A nanobody against an NAD(P)-binding domain-containing protein from Lonsdalea britannica

The starting design is a 117-residue nanobody (VHH) modelled against the strands and neighbouring loops of an NAD(P)-binding domain-containing protein from Lonsdalea britannica. All structures and binding effects here are computed and would need testing in the laboratory.

Target sequence: MTKHISLVGVGVLGKAIALRLRQCQYTLSLYNRTASKAEALTGSGVHAVSSLSQLLTRKAPIILICLTDAQATKTLFCTPEIKNKLEECQPLIVNISTIGPQDSQHMEAFFQRHGAHYVEAPFPGAPKARAPANWLAG

Starting nanobody: QVQLQESGGGLVQAGGSLRLSCAASGSTSSINSVGWYRQAPGKQRELVAVIGGDLGFYADSVKGRFTISRDNAKNTVYLQMDSLRPEDTAVYYCNARLAYSPKGSYWGQGTQVTVSS

Co-folded model of the target and the binder:
């Protein structure tokens, strides 16, 4: 029940992350600009949603961002509705993308201002706290 | 509404280890994530590690040396700090983010970690 993760971006890396998280028995909520990529992964415990707003309504405690650049992330998250939902949900935001230092600072400030923990963990960020599964081994 | 109490700080020589604890009480089932932050004198507070569910994430400066973990039965989050350096000297704070809490993050009062050379 507490193993719910939302994923923004289901490109090559995002798909690999989603498949690995399913092996670790996480329930997933997926959003992708090209909806068919998220829908292709639907199944037991995996739900595709049509918007970031809908993704946030599912209230996963962790949201992974796997987008190609910081501008795509800013464009997607910088609306009044999304800001309000972040403040309500208070999620952990993990940005898996590699971005430059200025964009990194702006992103951290934005999410923390709106109630979220924010961390950048470019693949692979293997947390040692997990018992049976590495974040993304190999 | 949660209360957080840090413990486990102290004085240690460089290369040594400490284990910090963040014990949570109150409405702990609403906690989405717990982060450890640190603040050295004259510096801005910075995120060190964060745990959400069973997944831990780390700042680059501590990767490979620090490990965050959770014991749900004790409502406690731990920060195991190995291979400590003088640069790790700071007050360490835990912070919890709760769903449905008004603008809510909840901070502990902090625990001092001092690493001597």
């Amino acid at each position: 029940m507490t193993k719910h993760i939302s994923l923004v971006g289901v490109g090559v890396l995002g798909k690999a992350i989603a498949l690995r998280l399913r092996q670790c028995q996480y329930t997933l909520s997926l959003y992708n600009r090209t909806a068919s990529k998220a829908e292709a992964l639907t199944g037991s415990g995996v739900h595709a949603v049509s918007s970031l707003s809908q993704l946030l309504t599912r209230k996963a405690p962790i949201i992974l961002i796997c987008l190609t650049d910081a501008q795509a992330t800013k464009t997607l998250f910088c609306t009044p509705e999304i800001k309000n939902k972040l403040e309500e949900c208070q999620p952990l935001i993990v940005n898996i993308s590699t971005i430059g230092p200025q964009d990194s600072q702006h992103m951290e400030a934005f999410f923390q201002r709106h109630g979220a923990h924010y961390v950048e963990a470019p693949f692979p960020g293997a947390p040692k706290a997990r018992a049976p599964a590495n974040w993304l081994a190999g | 509404q949660v209360q957080l109490q840090e413990s486990g700080g102290g004085l240690v020589q460089a290369g040594g280890s400490l284990r910090l604890s963040c014990a949570a009480s109150g409405s702990t089932s609403s906690i989405n994530s717990v982060g450890w932050y640190r603040q050295a004198p004259g510096k801005q507070r910075e995120l060190v590690a964060v745990i959400g569910g069973d997944l831990g994430f780390y700042a680059d400066s501590v990767k490979g040396r620090f490990t965050i973990s959770r014991d749900n039965a004790k409502n406690t989050v731990y920060l195991q700090m190995d291979s400590l350096r003088p640069e790790d000297t700071a007050v360490y704070y835990c912070n919890a983010r709760l769903a449905y809490s008004p603008k809510g993050s909840y901070w502990g009062q902090g625990t001092q970690v001092t690493v001597s050379s």

Numbering runs sequentially along each chain, without an antibody scheme. The binder's Leu47, Val50 and Phe57 cover a hydrophobic patch formed by target Leu92, Val94, Val119 and Trp135, while Tyr37, Asn95 and Arg97 surround target His117. Nearby, binder Leu55 lies against target Tyr26 and Ile62, and Asp54 forms a salt bridge with target Lys3. Each design is made from the best so far, called the reference, and compared with it. Edited residues always belong to the binder.

The first design changes Val50 to His, Ile51 to Pro and Leu98 to Gly. Val50 rests on target Leu92, His117 and Val119, while the other two only graze Leu92 and Gln90 respectively. It is predicted to bind far worse, with no dependable placement on the target. A polar ring in the hydrophobic patch or a proline in the strand could be responsible, but the effects cannot be separated.

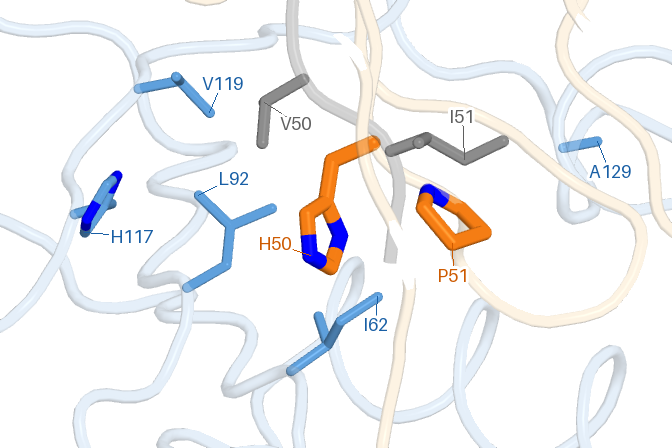
Val50 to His and Ile51 to Pro near target Leu92, His117 and Val119, with old side chains gray, new ones orange and target residues blue. Throughout, dashed lines are the polar contacts of just the one model drawn; the text follows the consensus of the predictions, so the two can differ.

The next design combines Asn32 to Tyr, Gly35 to Leu and Leu98 to Thr. Asn32 touches target Pro61 and hydrogen-bonds to the backbone of Cys89 and Gln90; Gly35 brushes His117, and Leu98 brushes Gln90. The modelled interface deteriorates sharply and the binding mode becomes uncertain. Added bulk at 32 or 35 may crowd the interface, though neither is tested alone.

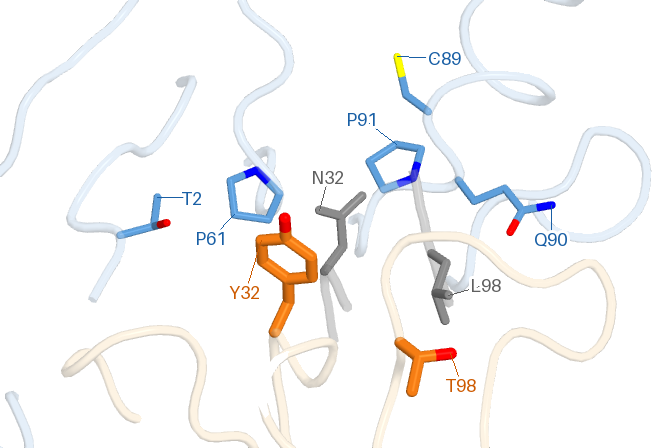
Asn32 to Tyr and Leu98 to Thr near target Pro61, Cys89 and Gln90.

Another design changes Gly35 to Ser, Arg97 to Gln and Tyr100 to Phe. Gly35 sits at the edge of target His117. Arg97 lies on His117 and Gly115, bonding to the latter's backbone, and Tyr100 hydrogen-bonds to Lys59 and the Glu88 backbone. Computed binding goes down steeply, leaving no reliable pose. Losing the guanidinium and hydroxyl groups could cost hydrogen bonds.

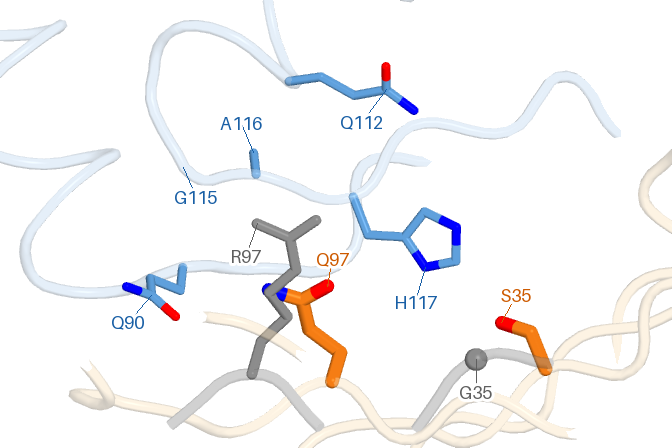
Arg97 to Gln and Gly35 to Ser near target Gln90, Gly115 and His117.

Ser33 to Glu alters a residue in faint contact with target Leu92 and His117. This design scores far below the reference and cannot be placed with confidence. A longer, charged side chain probably fits poorly against the hydrophobic Leu92.

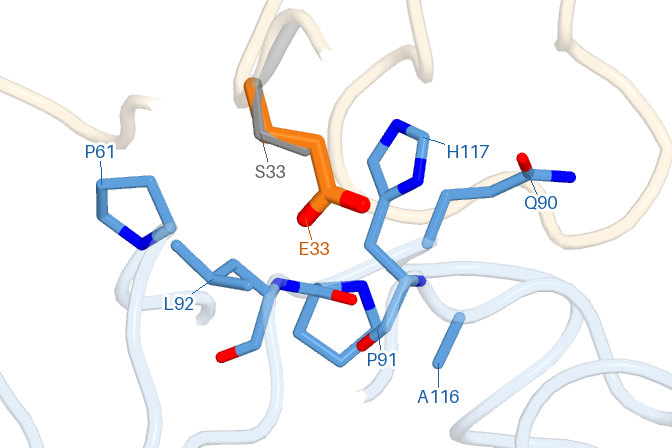
Ser33 to Glu, laid onto the reference pose, near target Pro61, Leu92 and His117.

Leu55 to Ser replaces the CDR2 side chain that rests on target Tyr26 and Ile62. The design is predicted to bind much worse, and its position is unresolved. Serine is likely too small and polar to cover these residues.

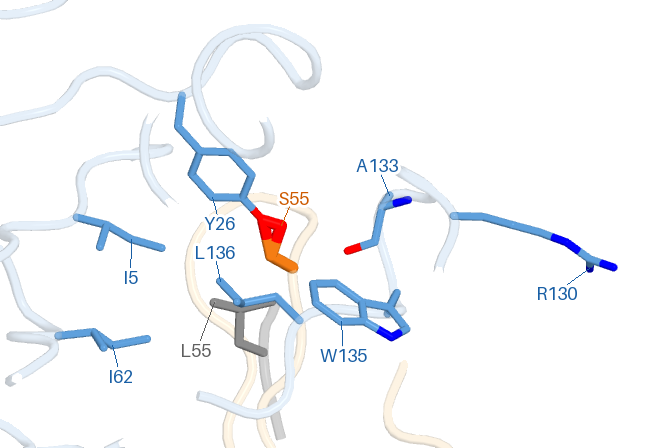
Leu55 to Ser near target Ile5, Tyr26 and Ile62.

Ser33 to Leu, Arg97 to Tyr and Ala99 to Gln come together. Ser33 skims target Leu92 and His117, Arg97 holds Gly115 and His117, and Ala99 skims Glu88 and Cys89. The modelled interface deteriorates severely, with no trustworthy pose. Two small residues grow while the arginine is lost, and any of these might be the cause.

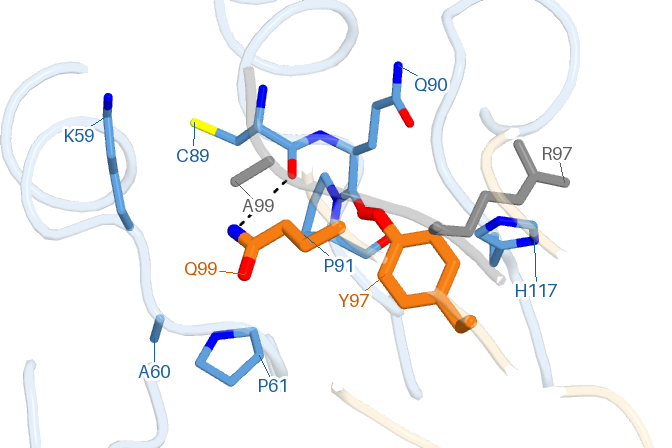
Arg97 to Tyr and Ala99 to Gln near target Cys89, Gln90 and His117.

Leu55 to Tyr puts an aromatic ring where leucine meets target Tyr26 and Ile62. Computed binding is about unchanged, so the reference stays. The nanobody shifts, and Tyr55 contacts target Leu21, Tyr26, Phe123 and Pro124. Binder Asp54 gains a backbone hydrogen bond to Tyr26, while Val50 leaves target Val119, Phe57 leaves Trp135 and Asn32 loses its bond to Gln90. Taken with the serine result, this suggests that position 55 needs a sizeable nonpolar surface.

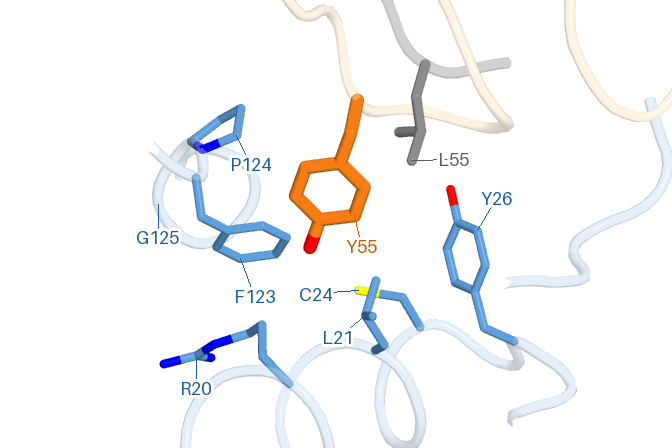
Leu55 to Tyr near target Leu21, Tyr26, Phe123 and Pro124.

The following design carries Val34 to Ile, Gly52 to Ala and Gly56 to Ser. Val34 grazes target His117, Gly52 grazes Ile62 and Leu92, and Gly56 has no regular partner. It scores roughly level with the reference and is not kept. In a shifted pose, Ile34 meets target Met1, the Ala52 backbone bonds to Tyr26, and Ser56 just reaches Arg130. CDR1 gains hydrogen bonds to target Thr2 but gives up those to Cys89 and Gln90, and Val50 leaves His117, so gains and losses may cancel.

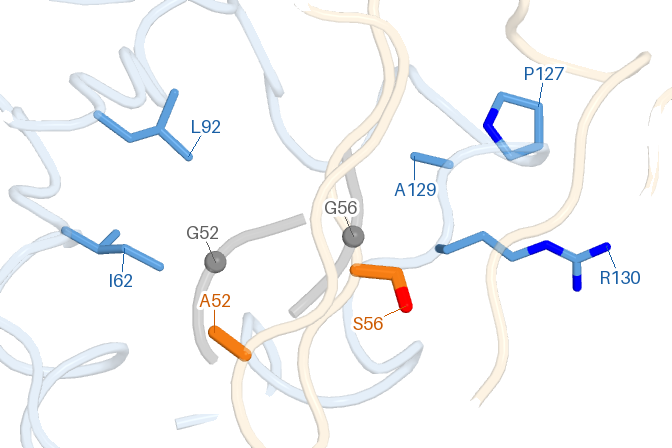
Gly56 to Ser and Gly52 to Ala near target Ile62, Leu92 and Arg130.

Ala99 to Asn enlarges a CDR3 residue that lightly touches target Glu88 and Cys89. The design is predicted to bind worse. Asn99 makes only glancing contact with Cys89 and Gln90, and the pose moves, parting binder Asn32 from target Cys89, Val50 from His117 and Phe57 from Val119. The larger side chain seems to displace the binder for little return.

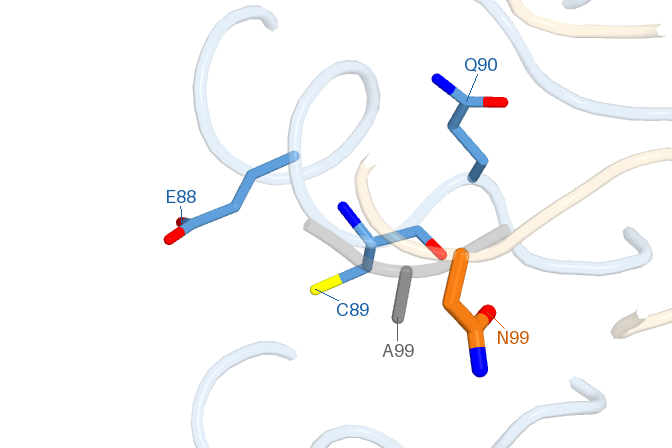
Ala99 to Asn near target Glu88, Cys89 and Gln90.

Asn32 to Met removes the amide that lies on target Pro61 and bonds to the Cys89 and Gln90 backbone. Computed binding holds about steady, and the reference stands. Met32 keeps the Pro61 contact without those bonds, while binder Arg97 gains one to Gln90. The amide therefore appears replaceable.

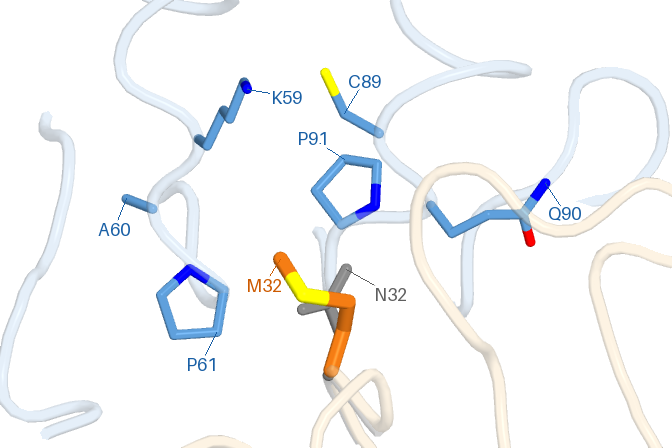
Asn32 to Met near target Pro61, Cys89 and Gln90.

Gly56 to Ile, Arg97 to Phe and Ser101 to Arg form the next design. Gly56 has no lasting contact, Arg97 engages target Gly115 and His117, and Ser101 brushes Glu87 and Gln90. It scores far below the reference, without a credible pose. Arg97 is again lost in an unfavorable combination, but the other edits may contribute.

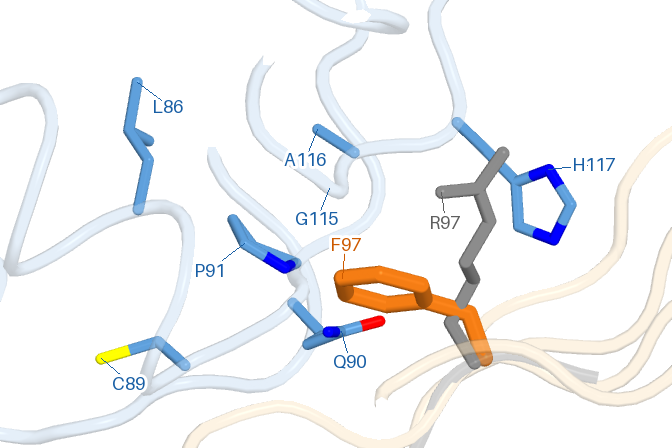
Arg97 to Phe, laid onto the reference pose, near target Gln90, Gly115 and His117.

Gly53 to Leu adds a side chain at a CDR2 position with no consistent target contact. The modelled interface improves, and this design becomes the reference. Leu53 nestles among target Lys3, Ile5, Tyr26, Pro61 and Ile62, apparently filling a vacant, largely nonpolar hollow. Elsewhere, binder Tyr37 gains a hydrogen bond to target Gln112, and Arg97 loses its bond to Gly115.

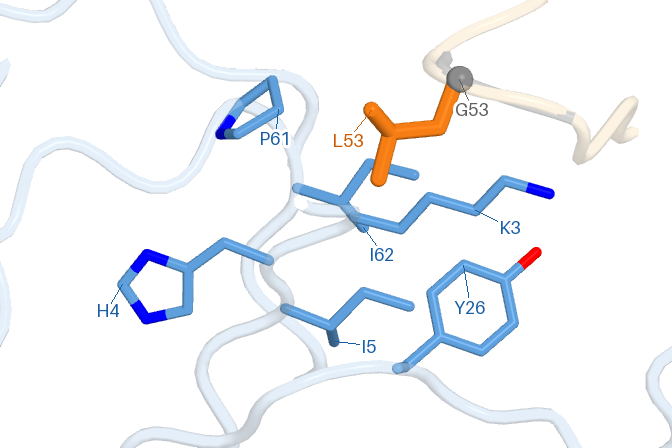
Gly53 to Leu near target Lys3, Ile5, Tyr26, Pro61 and Ile62.

With Leu53 in place, Gly56 to Asn changes a residue that now skims target Trp135. Computed binding goes down sharply and no clear pose emerges. The contacts do not explain this; the turn may have little room, since serine is tolerated earlier, though with other edits and a shifted pose.

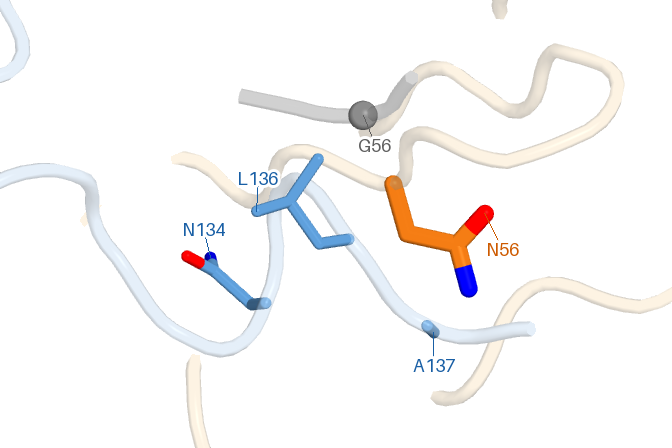
Gly56 to Asn near target Asn134, Leu136 and Ala137.

Arg97 to Met removes the charge from a side chain now lying along target Gln90, Gly115 and His117. This design is predicted to bind worse. Met97 retains those contacts and adds Ala116, but binder Tyr37 loses its bond to Gln112. Packing alone seems insufficient, which suggests that arginine's charged, hydrogen-bonding tip matters.

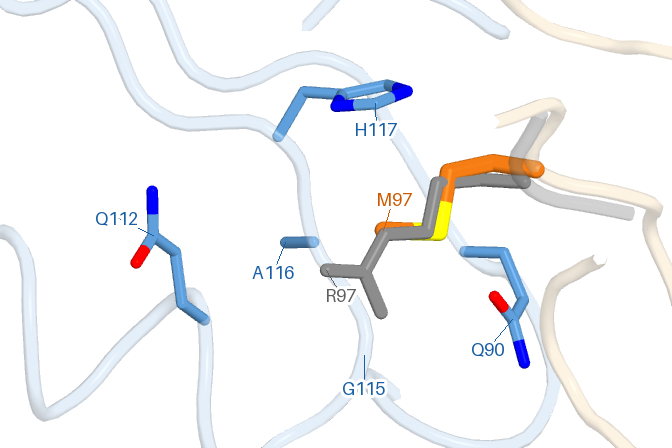
Arg97 to Met near target Gln90, Gly115, Ala116 and His117.

Val34 to Ile, Leu98 to Ala and Lys103 to Arg are made together. Val34 and Leu98 graze target His117 and Gln90 respectively, and Lys103 forms a salt bridge with Glu87. The design scores above the reference and replaces it. Ile34 and Ala98 remain peripheral, while Arg103 bonds to the Glu87 backbone and rests on Glu88. Binder Asn95 gains a hydrogen bond to target His117 and Arg97 one to the Gln112 backbone, whereas Tyr37 lets go of Gln112 and Tyr100 of Lys59. CDR3 may be better seated, but no single edit can be credited.

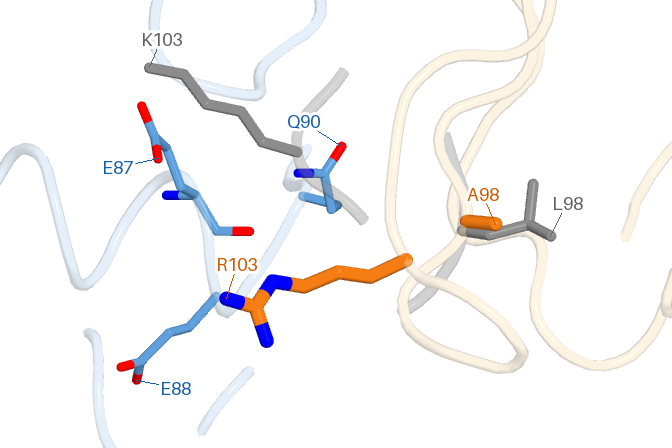
Lys103 to Arg and Leu98 to Ala, with the old binder laid onto the new pose, near target Glu87, Glu88 and Gln90.

This last design is the best overall, carrying Val34 to Ile, Gly53 to Leu, Leu98 to Ala and Lys103 to Arg. It is predicted to bind far better than the start, with a confidently modelled interface.

Final nanobody: QVQLQESGGGLVQAGGSLRLSCAASGSTSSINSIGWYRQAPGKQRELVAVIGLDLGFYADSVKGRFTISRDNAKNTVYLQMDSLRPEDTAVYYCNARAAYSPRGSYWGQGTQVTVSS

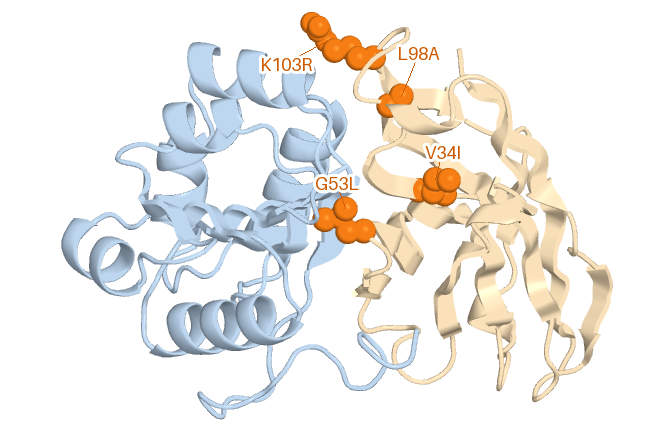
The final complex, with the target pale blue, the binder pale orange and the side chains that differ from the start as orange spheres.

The predictions favor broad hydrophobic coverage of this target. Binder Leu47, Val50 and Phe57 cover the patch around target Leu92 and Val119, while Leu53 and a large nonpolar residue at 55 cover Tyr26 and Ile62. Around target His117 they favor the polar contacts of Tyr37, Asn95 and Arg97, and the best design adds Arg103 beside target Glu87 and Glu88. Position 32 accepts Asn or Met against target Pro61. They favor keeping binder positions 33, 56 and 99 small, and avoiding Glu at 33, Ser at 55, Asn at 56 or 99, and the loss of Arg97.